# Mutating a minibinder against a TetR/AcrR family regulator

The target, a bacterial TetR/AcrR family transcriptional regulator: MLEQGYAAVSTRKVAARAGANPALVYYYFGTMDELFLAVFRRGAEANLERLRRAAASEQPLHAVWEVSSEPLNTALTMEFMALANHREAIRAELSSYTARFRQIQTETLERALTANSVDRDTCPPTLMTMVMGGLAHILAMDGALGLTADHAQVRAHIDAFLQRWENPQAPGDGSPLADGTADPASP

The starting design, a 92-residue minibinder: SRKKDLGGEEADADEALKARLKELHALQKRLVKFLVMQFGLDGTDDYKELEKMRKEIEEEPDEIDAEEYFALVEKQQKFLEAVVEKTLDENA

Computed backbone of the complex, before any changes:
């Protein structure tokens, strides 16, 4: 007797509705890399556009740090890094994105250091770019694990550090902090 | 090898199909969550329909059958393709 239970009928209805059988499942898996790449490219372009706008803002170091450390950026790289180990096309896209992101970060930092006469030997821009990117991802991983007790303090220290570079104290003054006098005549 | 007929192989094939659909659903769910966050899509009708369906099915996660996983996969795939292909209003 072939009146199988409700489950067998449901499986047949699913296959009929899809016009398929297990081969449709294999088809979806076979096209999954293309979907991952399309999703990645859409997110990457949005993030790079936000980063370019941040780099052109009035406080570019703070704005670039904010973009770098936000879930929109860290989720993109964290989700796709796990996939990159097994999928060459995804690895190539992630590598290209990371390089473009770092280039904008480094150029922004170089402009800020030059504009504020900061000695580049004391603060190498490429090293700082990598440190900030690494810290952004560690904060994201900690957040996913619920390990956030120190994050407010860490972010406050980063903000204070970036503030000094964007609004440095006048040389040779020795006075307590009086706020950076943002000098708009400095291009 | 030993002769094994339909009963065992058919049950194993159904369980294998369910397992592959479950895996595909999990991968798509991660992409949906990412795109919804990236583009602020949590208020759209399409996302609300998807989330309602997902919440109803996943209310009892140990009892999800292959038909339910396939329905989730199909709806998530369509959502992902629409977002990737610029089907949301560009002026919204």
């Amino acid at each position: 007797m072939l009146e199988q239970g409700y489950a067998a009928v449901s499986t047949r209805k699913v296959a009929a509705r899809a016009g398929a059988n297990p081969a449709l499942v294999y088809y979806y898996f076979g096209t999954m890399d293309e979907l991952f790449l399309a999703v990645f490219r859409r997110g990457a372009e949005a993030n790079l556009e936000r980063l370019r706008r941040a780099a052109a803002s009035e406080q570019p170091l703070h704005a670039v740090w904010e973009v770098s450390s936000e879930p929109l950026n860290t989720a993109l790289t964290m989700e796709f890094m796990a996939l990159a180990n097994h999928r060459e096309a995804i690895r190539a896209e992630l590598s290209s994105y990371t390089a473009r992101f770092r280039q904008i970060q480094t150029e922004t930092l170089e402009r800020a250091l030059t504009a504020n006469s900061v000695d580049r030997d004391t603060c190498p821009p490429t090293l700082m770019t990598m440190v900030m990117g690494g810290l952004a991802h560690i904060l994201a991983m900690d957040g996913a694990l619920g390990l956030t007790a120190d994050h407010a303090q860490v972010r406050a220290h980063i903000d204070a550090f970036l503030q000094r570079w964007e609004n440095p104290q006048a040389p040779g003054d020795g006075s307590p902090l009086a706020d950076g006098t943002a000098d708009p005549a400095s291009p | 090898s030993r002769k094994k007929d339909l009963g065992g192989e058919e049950a194993d094939a159904d369980e294998a199909l369910k397992a592959r659909l479950k895996e595909l659903h999990a991968l798509q769910k991660r992409l949906v969550k990412f795109l919804v966050m990236q583009f602020g899509l949590d208020g759209t009708d399409d996302y609300k329909e998807l989330e309602k369906m997902r919440k109803e099915i996943e209310e009892e996660p140990d009892e999800i059958d292959a038909e339910e996983y396939f329905a989730l996969v199909e709806k998530q795939q369509k959502f992902l393709e629409a977002v990737v292909e610029k089907t949301l209003d560009e002026n919204a």

The site was a mostly helical, largely hydrophobic stretch of the target, including Tyr28, Phe29, Met32, Leu35, Phe36 and Val39, along with the charged Arg42 and Glu79. The binder met it with its first and third helices.

Nothing here was measured; every structure and every effect on binding is a prediction. Each round mutated the baseline, meaning the best design so far, and was compared with it.

Round 1. With Leu31→Glu in place, the binder was predicted to bind far worse. Leu31, on the binder's first helix, had rested against target Leu35, Phe36 and Val39, and the mutant could not be placed reliably on the target. Pushing a charge into that oily patch probably cost too much.

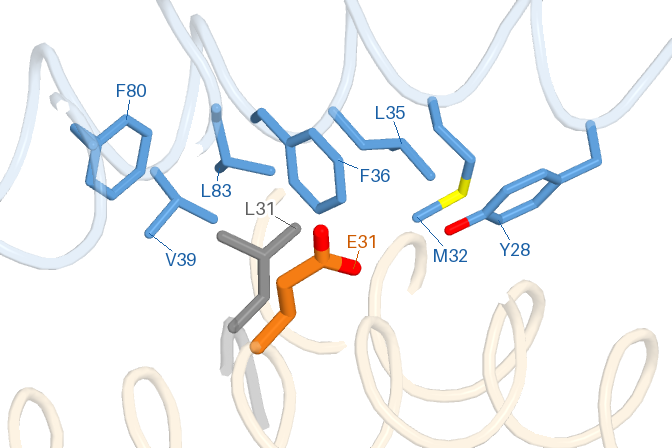
Leu31→Glu, with the old side chain in gray, the new one in orange and target residues, including Leu35, Phe36 and Val39, in blue. In every panel, a dashed line is a polar contact in that particular model; the text counts only contacts that most of the models share.

Round 2. Phe70→Met seemed to leave predicted affinity about where it was. On the third helix, phenylalanine had touched target Val14, Ala18 and Leu24, whereas methionine reached target Tyr28. Binder Phe34 and Met37 also picked up target Phe80 and Ala75, respectively. One set of nonpolar contacts apparently replaced another, and the baseline kept Phe70.

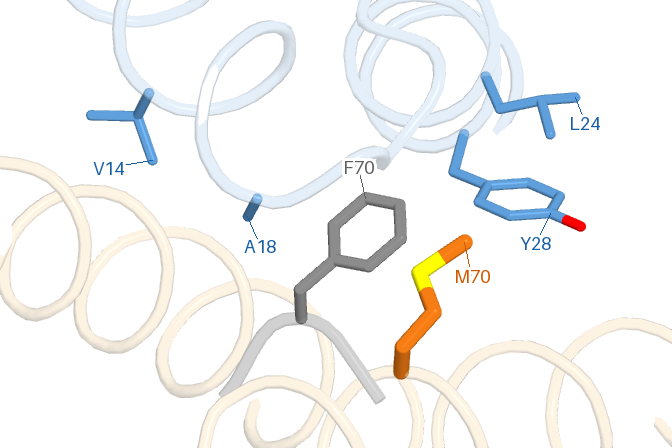
Phe70→Met beside target Val14, Ala18, Leu24 and Tyr28.

Round 3. The model estimated that Arg20→Ile with Gln77→Trp diminished binding. Arg20, on the first helix, had only grazed target Val25 and Phe29, while Gln77, on the third, had leaned on target Tyr28. The variant found no dependable binding position. Tryptophan may have been too bulky, but the two mutations could not be judged separately.

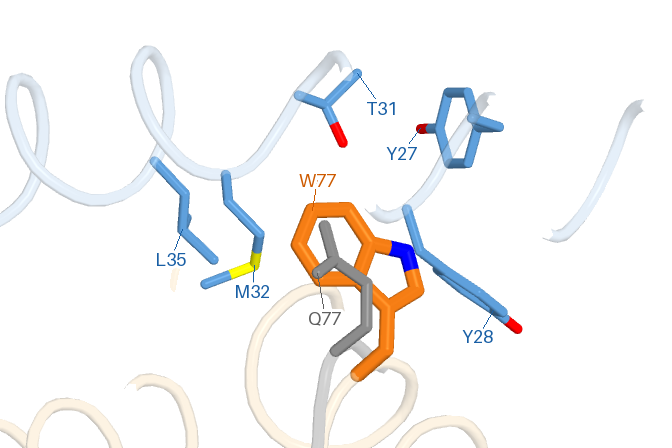
Gln77→Trp near target Tyr28, Thr31, Met32 and Leu35.

Round 4. Carrying Gln77→Gly and Glu85→Asp, both on the third helix, the binder was expected to bind worse. Glycine removed the side chain that had met target Tyr28, while Glu85 had had no consistent partner. The modelled complex was uncertain. Both new residues favor helices less than the old ones, so a less stable helix is one possible cause.

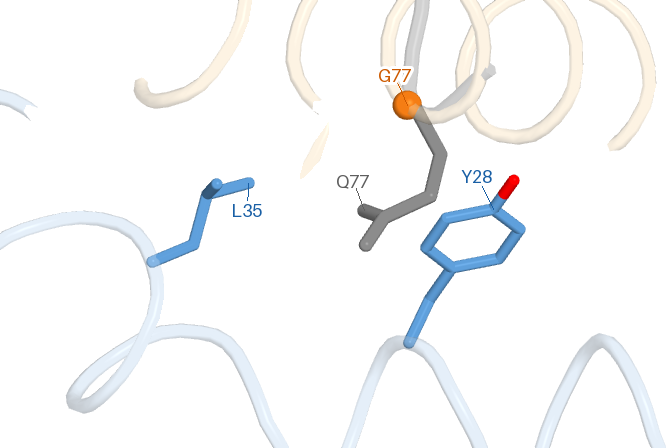
Gln77→Gly beside target Tyr28 and Leu35.

Round 5. Arg20→Glu with Phe34→Ile appeared to leave computed affinity roughly unchanged. Binder position 20 stayed peripheral, just brushing target Phe29. Further along the first helix, Phe34 had contacted target Val39, Gly43 and Leu76, while isoleucine lay against target Glu79 and Phe80. This looked like an even trade, and neither mutation was kept.

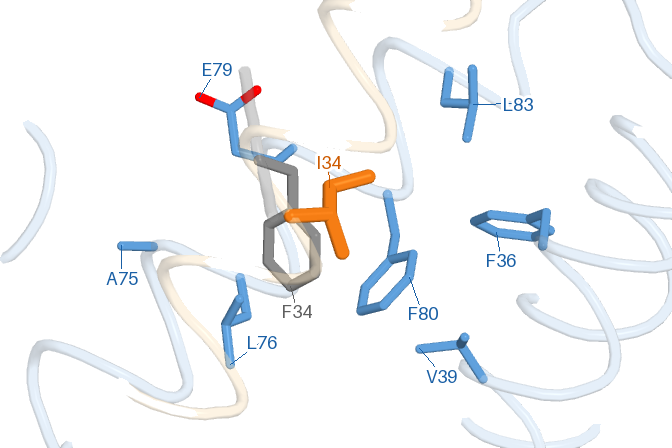
Phe34→Ile among target Val39, Leu76, Glu79 and Phe80.

Round 6. By the model's estimate, Val84→Trp weakened binding. This third-helix valine had fitted against target Ala38 and Val39, with a backbone hydrogen bond to target Arg42. No convincing complex emerged with tryptophan, whose double ring probably needed more room than the spot offered.

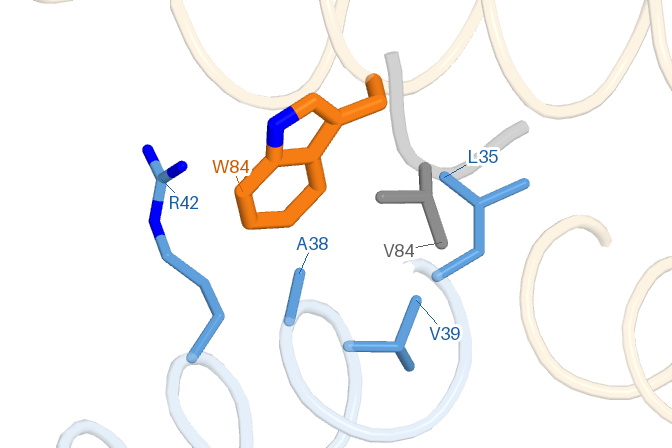
Val84→Trp facing target Leu35, Ala38, Val39 and Arg42.

Round 7. With Arg20→Tyr and Leu24→Ile on its first helix, the binder was predicted to bind worse. Leu24 had nestled among target Tyr28, Phe29 and Met32, while Arg20 had made only glancing contact. The variant's placement was too uncertain to read new contacts. Isoleucine branches closer to the backbone than leucine and may have fitted poorly, though the tyrosine could also have contributed.

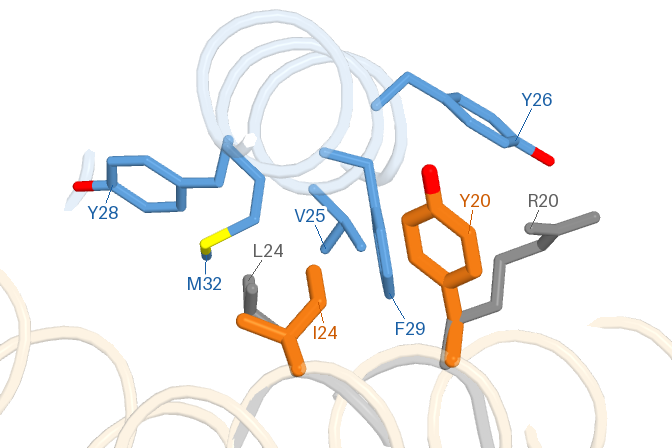
Arg20→Tyr and Leu24→Ile, with the variant laid onto the earlier design's pose, near target Val25, Tyr28, Phe29 and Met32.

Round 8. Leu17→Met with Leu31→Ile seemed to leave modelled affinity lower. On the first helix, Leu17 had touched target Val25, and Leu31 had covered target Leu35, Phe36 and Val39. The mutant did not dock convincingly. Together with round 1, this hinted that position 31 needed leucine's shape as well as its hydrophobicity, although the methionine may have shared the blame.

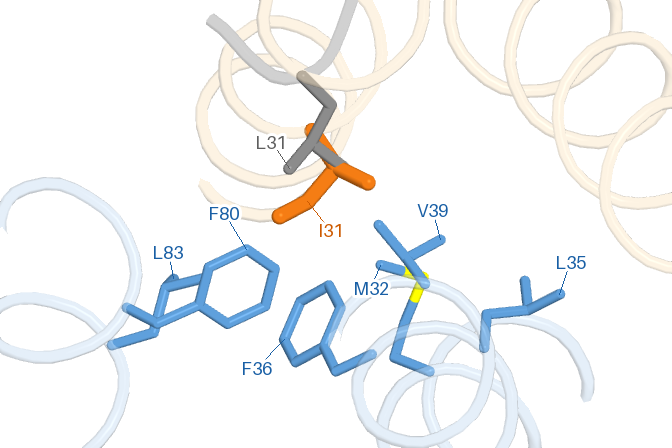
Leu31→Ile beside target Met32, Leu35, Phe36 and Val39.

Round 9. The model estimated that Phe70→Trp made little difference to binding. The larger ring kept target Leu24 and exchanged target Val14 and Ala18 for Gly19, Val25 and Tyr28, while binder Phe34 gained target Phe80. As in round 2, position 70 seemed to accept different large hydrophobic side chains. The starting design remained the baseline.

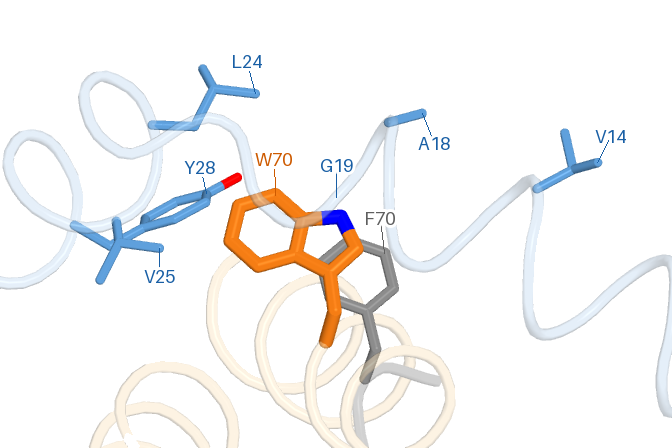
Phe70→Trp among target Val14, Ala18, Gly19, Leu24, Val25 and Tyr28.

Round 10. With Asp12→Ala in place, the binder was predicted to bind far better. Neither residue at this first-helix position made a lasting contact with the target, but the binder as a whole shifted. Its Leu27 gained target Met32, and its Arg30 gained target Phe36 and Leu83. Meanwhile, binder Leu24, Val73 and Leu80 lost target Met32, Tyr28 and Leu35, respectively. Direct contacts do not explain the gain. Alanine favors helices much more than aspartate does, and it removed a charge from an acidic stretch of the binder, so it may have steadied the helix. This variant became the baseline.

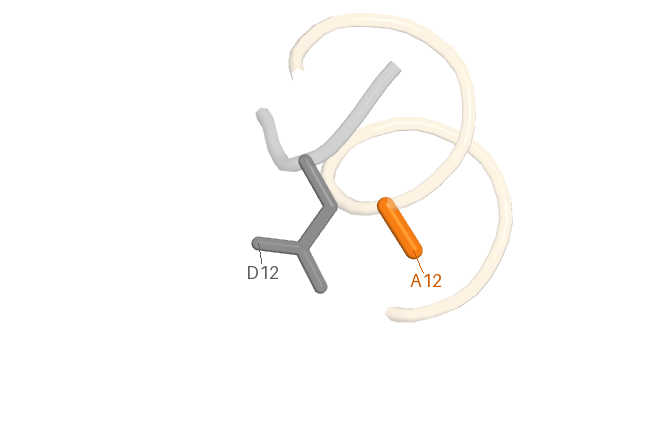
Asp12→Ala, with no target residue close enough to be drawn.

Round 11. Phe34→Ile with Leu88→Glu appeared to leave predicted affinity higher. In the shifted baseline, Phe34 had touched target Val39, Glu79 and Phe80; isoleucine kept the last two and traded Val39 for Phe36. On the third helix, Leu88 had pressed against target Ala38 and Arg42, which glutamate only skimmed. Binder Gln38 gained a hydrogen bond to the backbone of target Val39, and binder Leu27 and Met37 reached target Arg87 and Leu76, respectively. Binder Leu31 lost target Val39, and binder Leu80 lost target Met32. Isoleucine may have suited the new position of the helix, but it was never tested alone, and its pairing in round 5 had brought no gain. Both mutations entered the baseline.

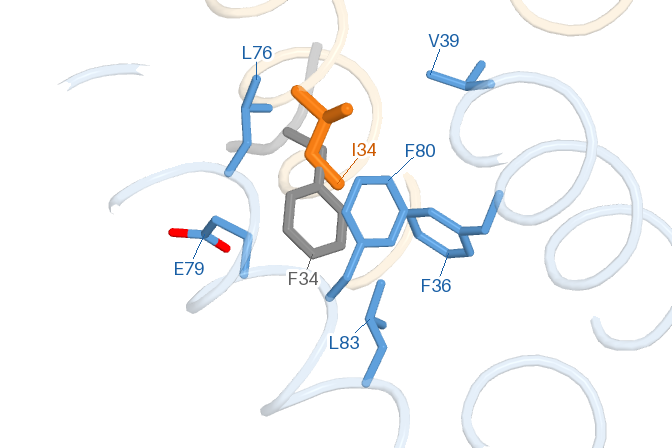
Phe34→Ile beside target Phe36, Val39, Glu79 and Phe80.

Round 12. The model estimated that Phe39→Tyr with Glu88→Leu boosted binding. The restored Leu88 lay against target Ala38, Val39 and Arg42, with a backbone hydrogen bond to that arginine. On the first helix, Phe39 had leaned on target Arg42, whereas tyrosine only brushed target Val39, Arg42 and Gly43. Binder Leu17 gained target Ala20, while binder Val84 lost target Val39 and binder Thr87 lost its backbone hydrogen bond to target Arg42. The contacts pointed to leucine's nonpolar packing as the likelier contributor, though neither mutation was isolated. Both were carried forward.

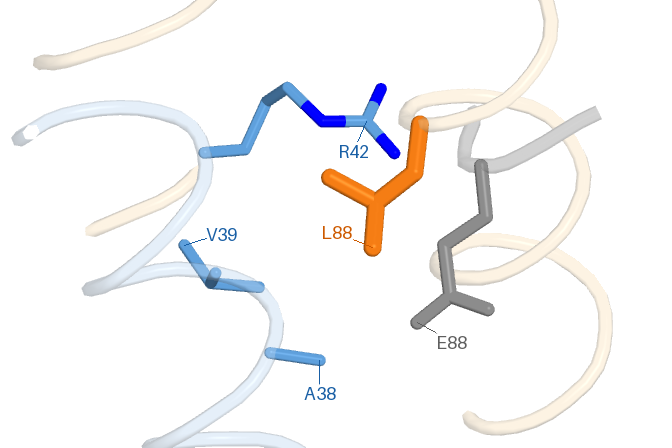
Glu88→Leu facing target Ala38, Val39 and Arg42.

Round 13. With Ser1→Gln and Leu17→Lys, the binder was expected to bind about the same. Position 1, in the opening loop, had no regular partner before or after. Lys17 barely reached target Ala20, where leucine had rested, but binder Glu67 gained contact with target Gly19 and a hydrogen bond to the backbone of target Ala20. These changes may have offset each other, and the baseline stood.

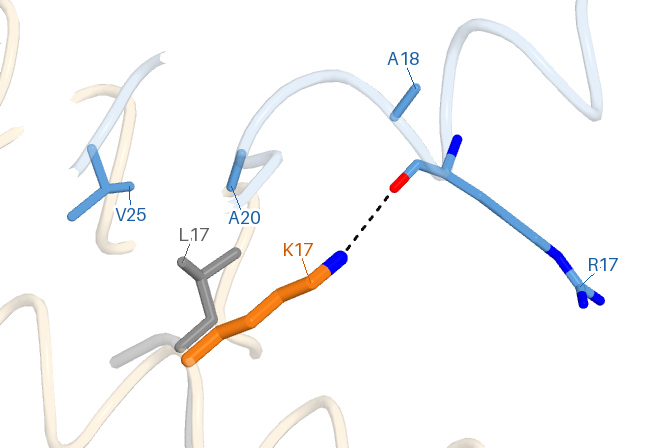
Leu17→Lys near target Arg17, Ala18, Ala20 and Val25.

Round 14. Glu10→Asp with Arg30→Lys, both on the first helix, seemed to leave computed affinity far lower. The shorter Asp10 lost glutamate's contact with target Val14. Lys30 formed a salt bridge with target Glu79 in place of arginine's packing against target Phe36 and Leu83. The binder shifted, its Leu17 losing target Ala20 and its Leu27 losing target Phe29 and Met32, although its Leu24 gained target Met32 and its Leu80 gained target Leu35. Both mutations preserved charge, so side-chain reach or helix stability was the more likely problem.

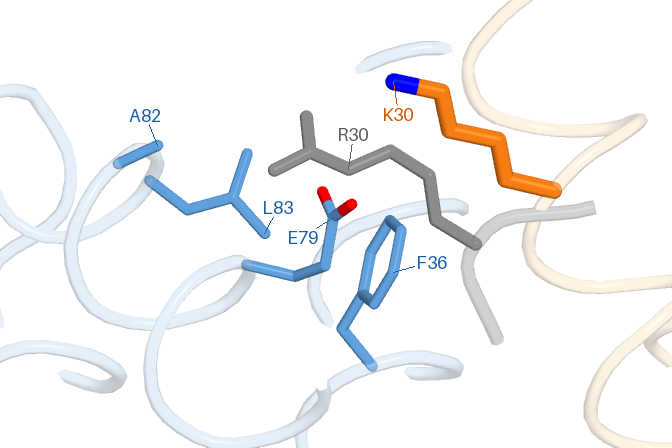
Arg30→Lys beside target Phe36, Glu79, Ala82 and Leu83.

Round 15. By the model's estimate, Arg30→Lys with Tyr39→Phe hardly changed binding. This time Lys30 kept the packing against target Phe36 and Leu83 while adding the salt bridge to target Glu79. Phe39 settled back onto target Arg42, which also gained a backbone hydrogen bond with binder Asn91. Lysine could evidently be tolerated at position 30, which cast suspicion on Asp10, alone or in combination, in round 14. The baseline was unchanged.

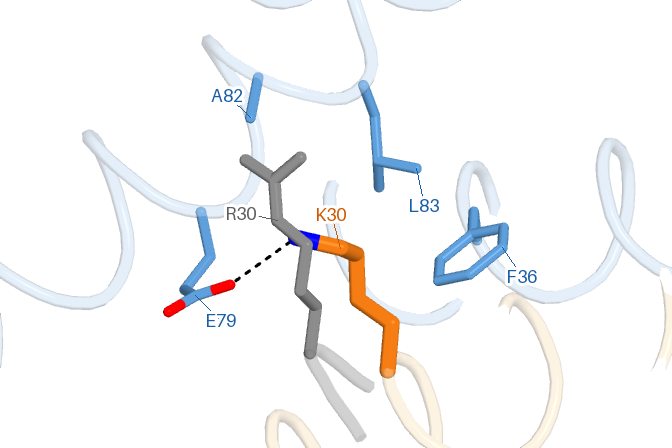
Arg30→Lys with target Phe36, Glu79, Ala82 and Leu83 nearby.

Round 16. With Arg2→Tyr in place, the binder was predicted to bind about as well as before. Neither side chain at this loop position engaged the target consistently. Binder Leu17 and Phe70 both lost touch with target Ala20, apparently at little cost. The mutation was not kept.

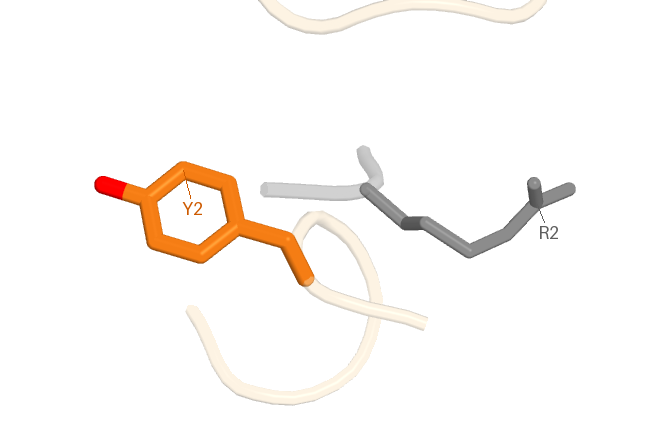
Arg2→Tyr, with the old binder laid onto the new pose and no target residue close enough to be drawn.

Round 17. Arg2→Thr with Leu27→Val appeared to leave modelled affinity where it was. Position 2 again had no steady partner. On the first helix, the smaller Val27 retained target Met32 and Phe36 but gave up leucine's contacts with target Phe29 and Arg87. Binder Arg30 came near the like-charged target Arg87, binder Phe70 gained target Asn21, and binder Leu17 and Phe70 lost target Ala20. The contacts do not explain why this cost so little. Neither mutation was adopted.

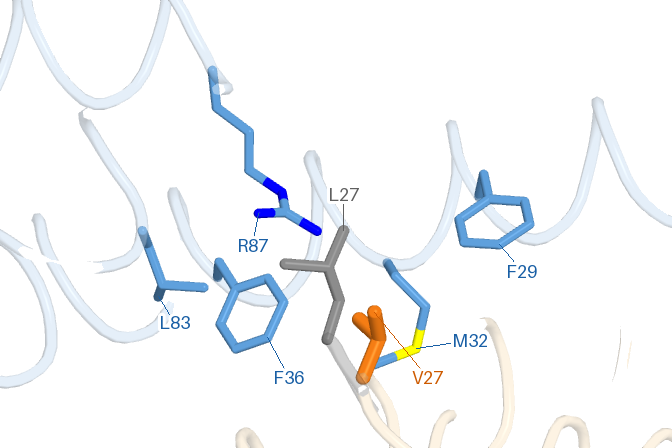
Leu27→Val among target Phe29, Met32, Phe36, Leu83 and Arg87.

The best design overall came from round 12. It differed from the start by Asp12→Ala, Phe34→Ile and Phe39→Tyr, had a confidently modelled interface, and was predicted to bind far better.

Its sequence: SRKKDLGGEEAAADEALKARLKELHALQKRLVKILVMQYGLDGTDDYKELEKMRKEIEEEPDEIDAEEYFALVEKQQKFLEAVVEKTLDENA

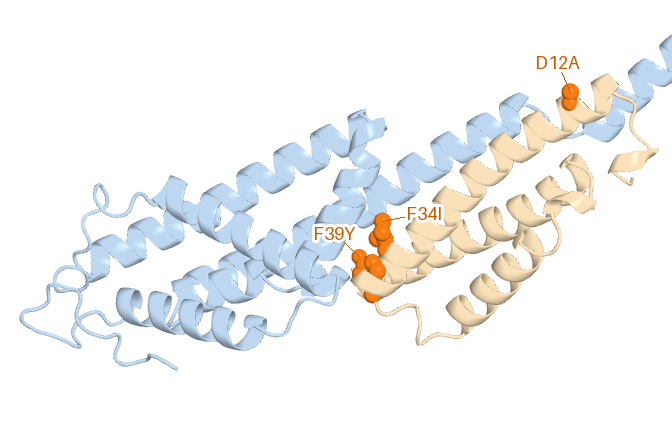
The whole final complex, with the target in pale blue, the binder in pale orange and the side chains that differ from the start as orange spheres.

For this target, the predictions favor a hydrophobic face spread across two helices. On the binder's first helix, Leu24, Leu27, Leu31 and Ile34 cover target Tyr28, Phe29, Met32, Leu35, Phe36 and Phe80, with valine apparently tolerated at 27. Beside them, a long, positively charged side chain at 30 lies against target Phe36 and Leu83, binder Lys33 pairs with target Glu79, and binder Gln38 bonds to the backbone of target Val39. On the third helix, the favored pattern is a large hydrophobic residue at 70, glutamine at 77 against target Tyr28, a compact valine at 84 and probably leucine at 88. Away from the interface, alanine is strongly preferred to aspartate at 12.

The predictions argue most clearly against a negative charge at binder position 31 and a bulky ring at 84. Less certainly, because these came paired with other mutations, they disfavor isoleucine at 24 or 31, glycine or tryptophan at 77, and aspartate at 10.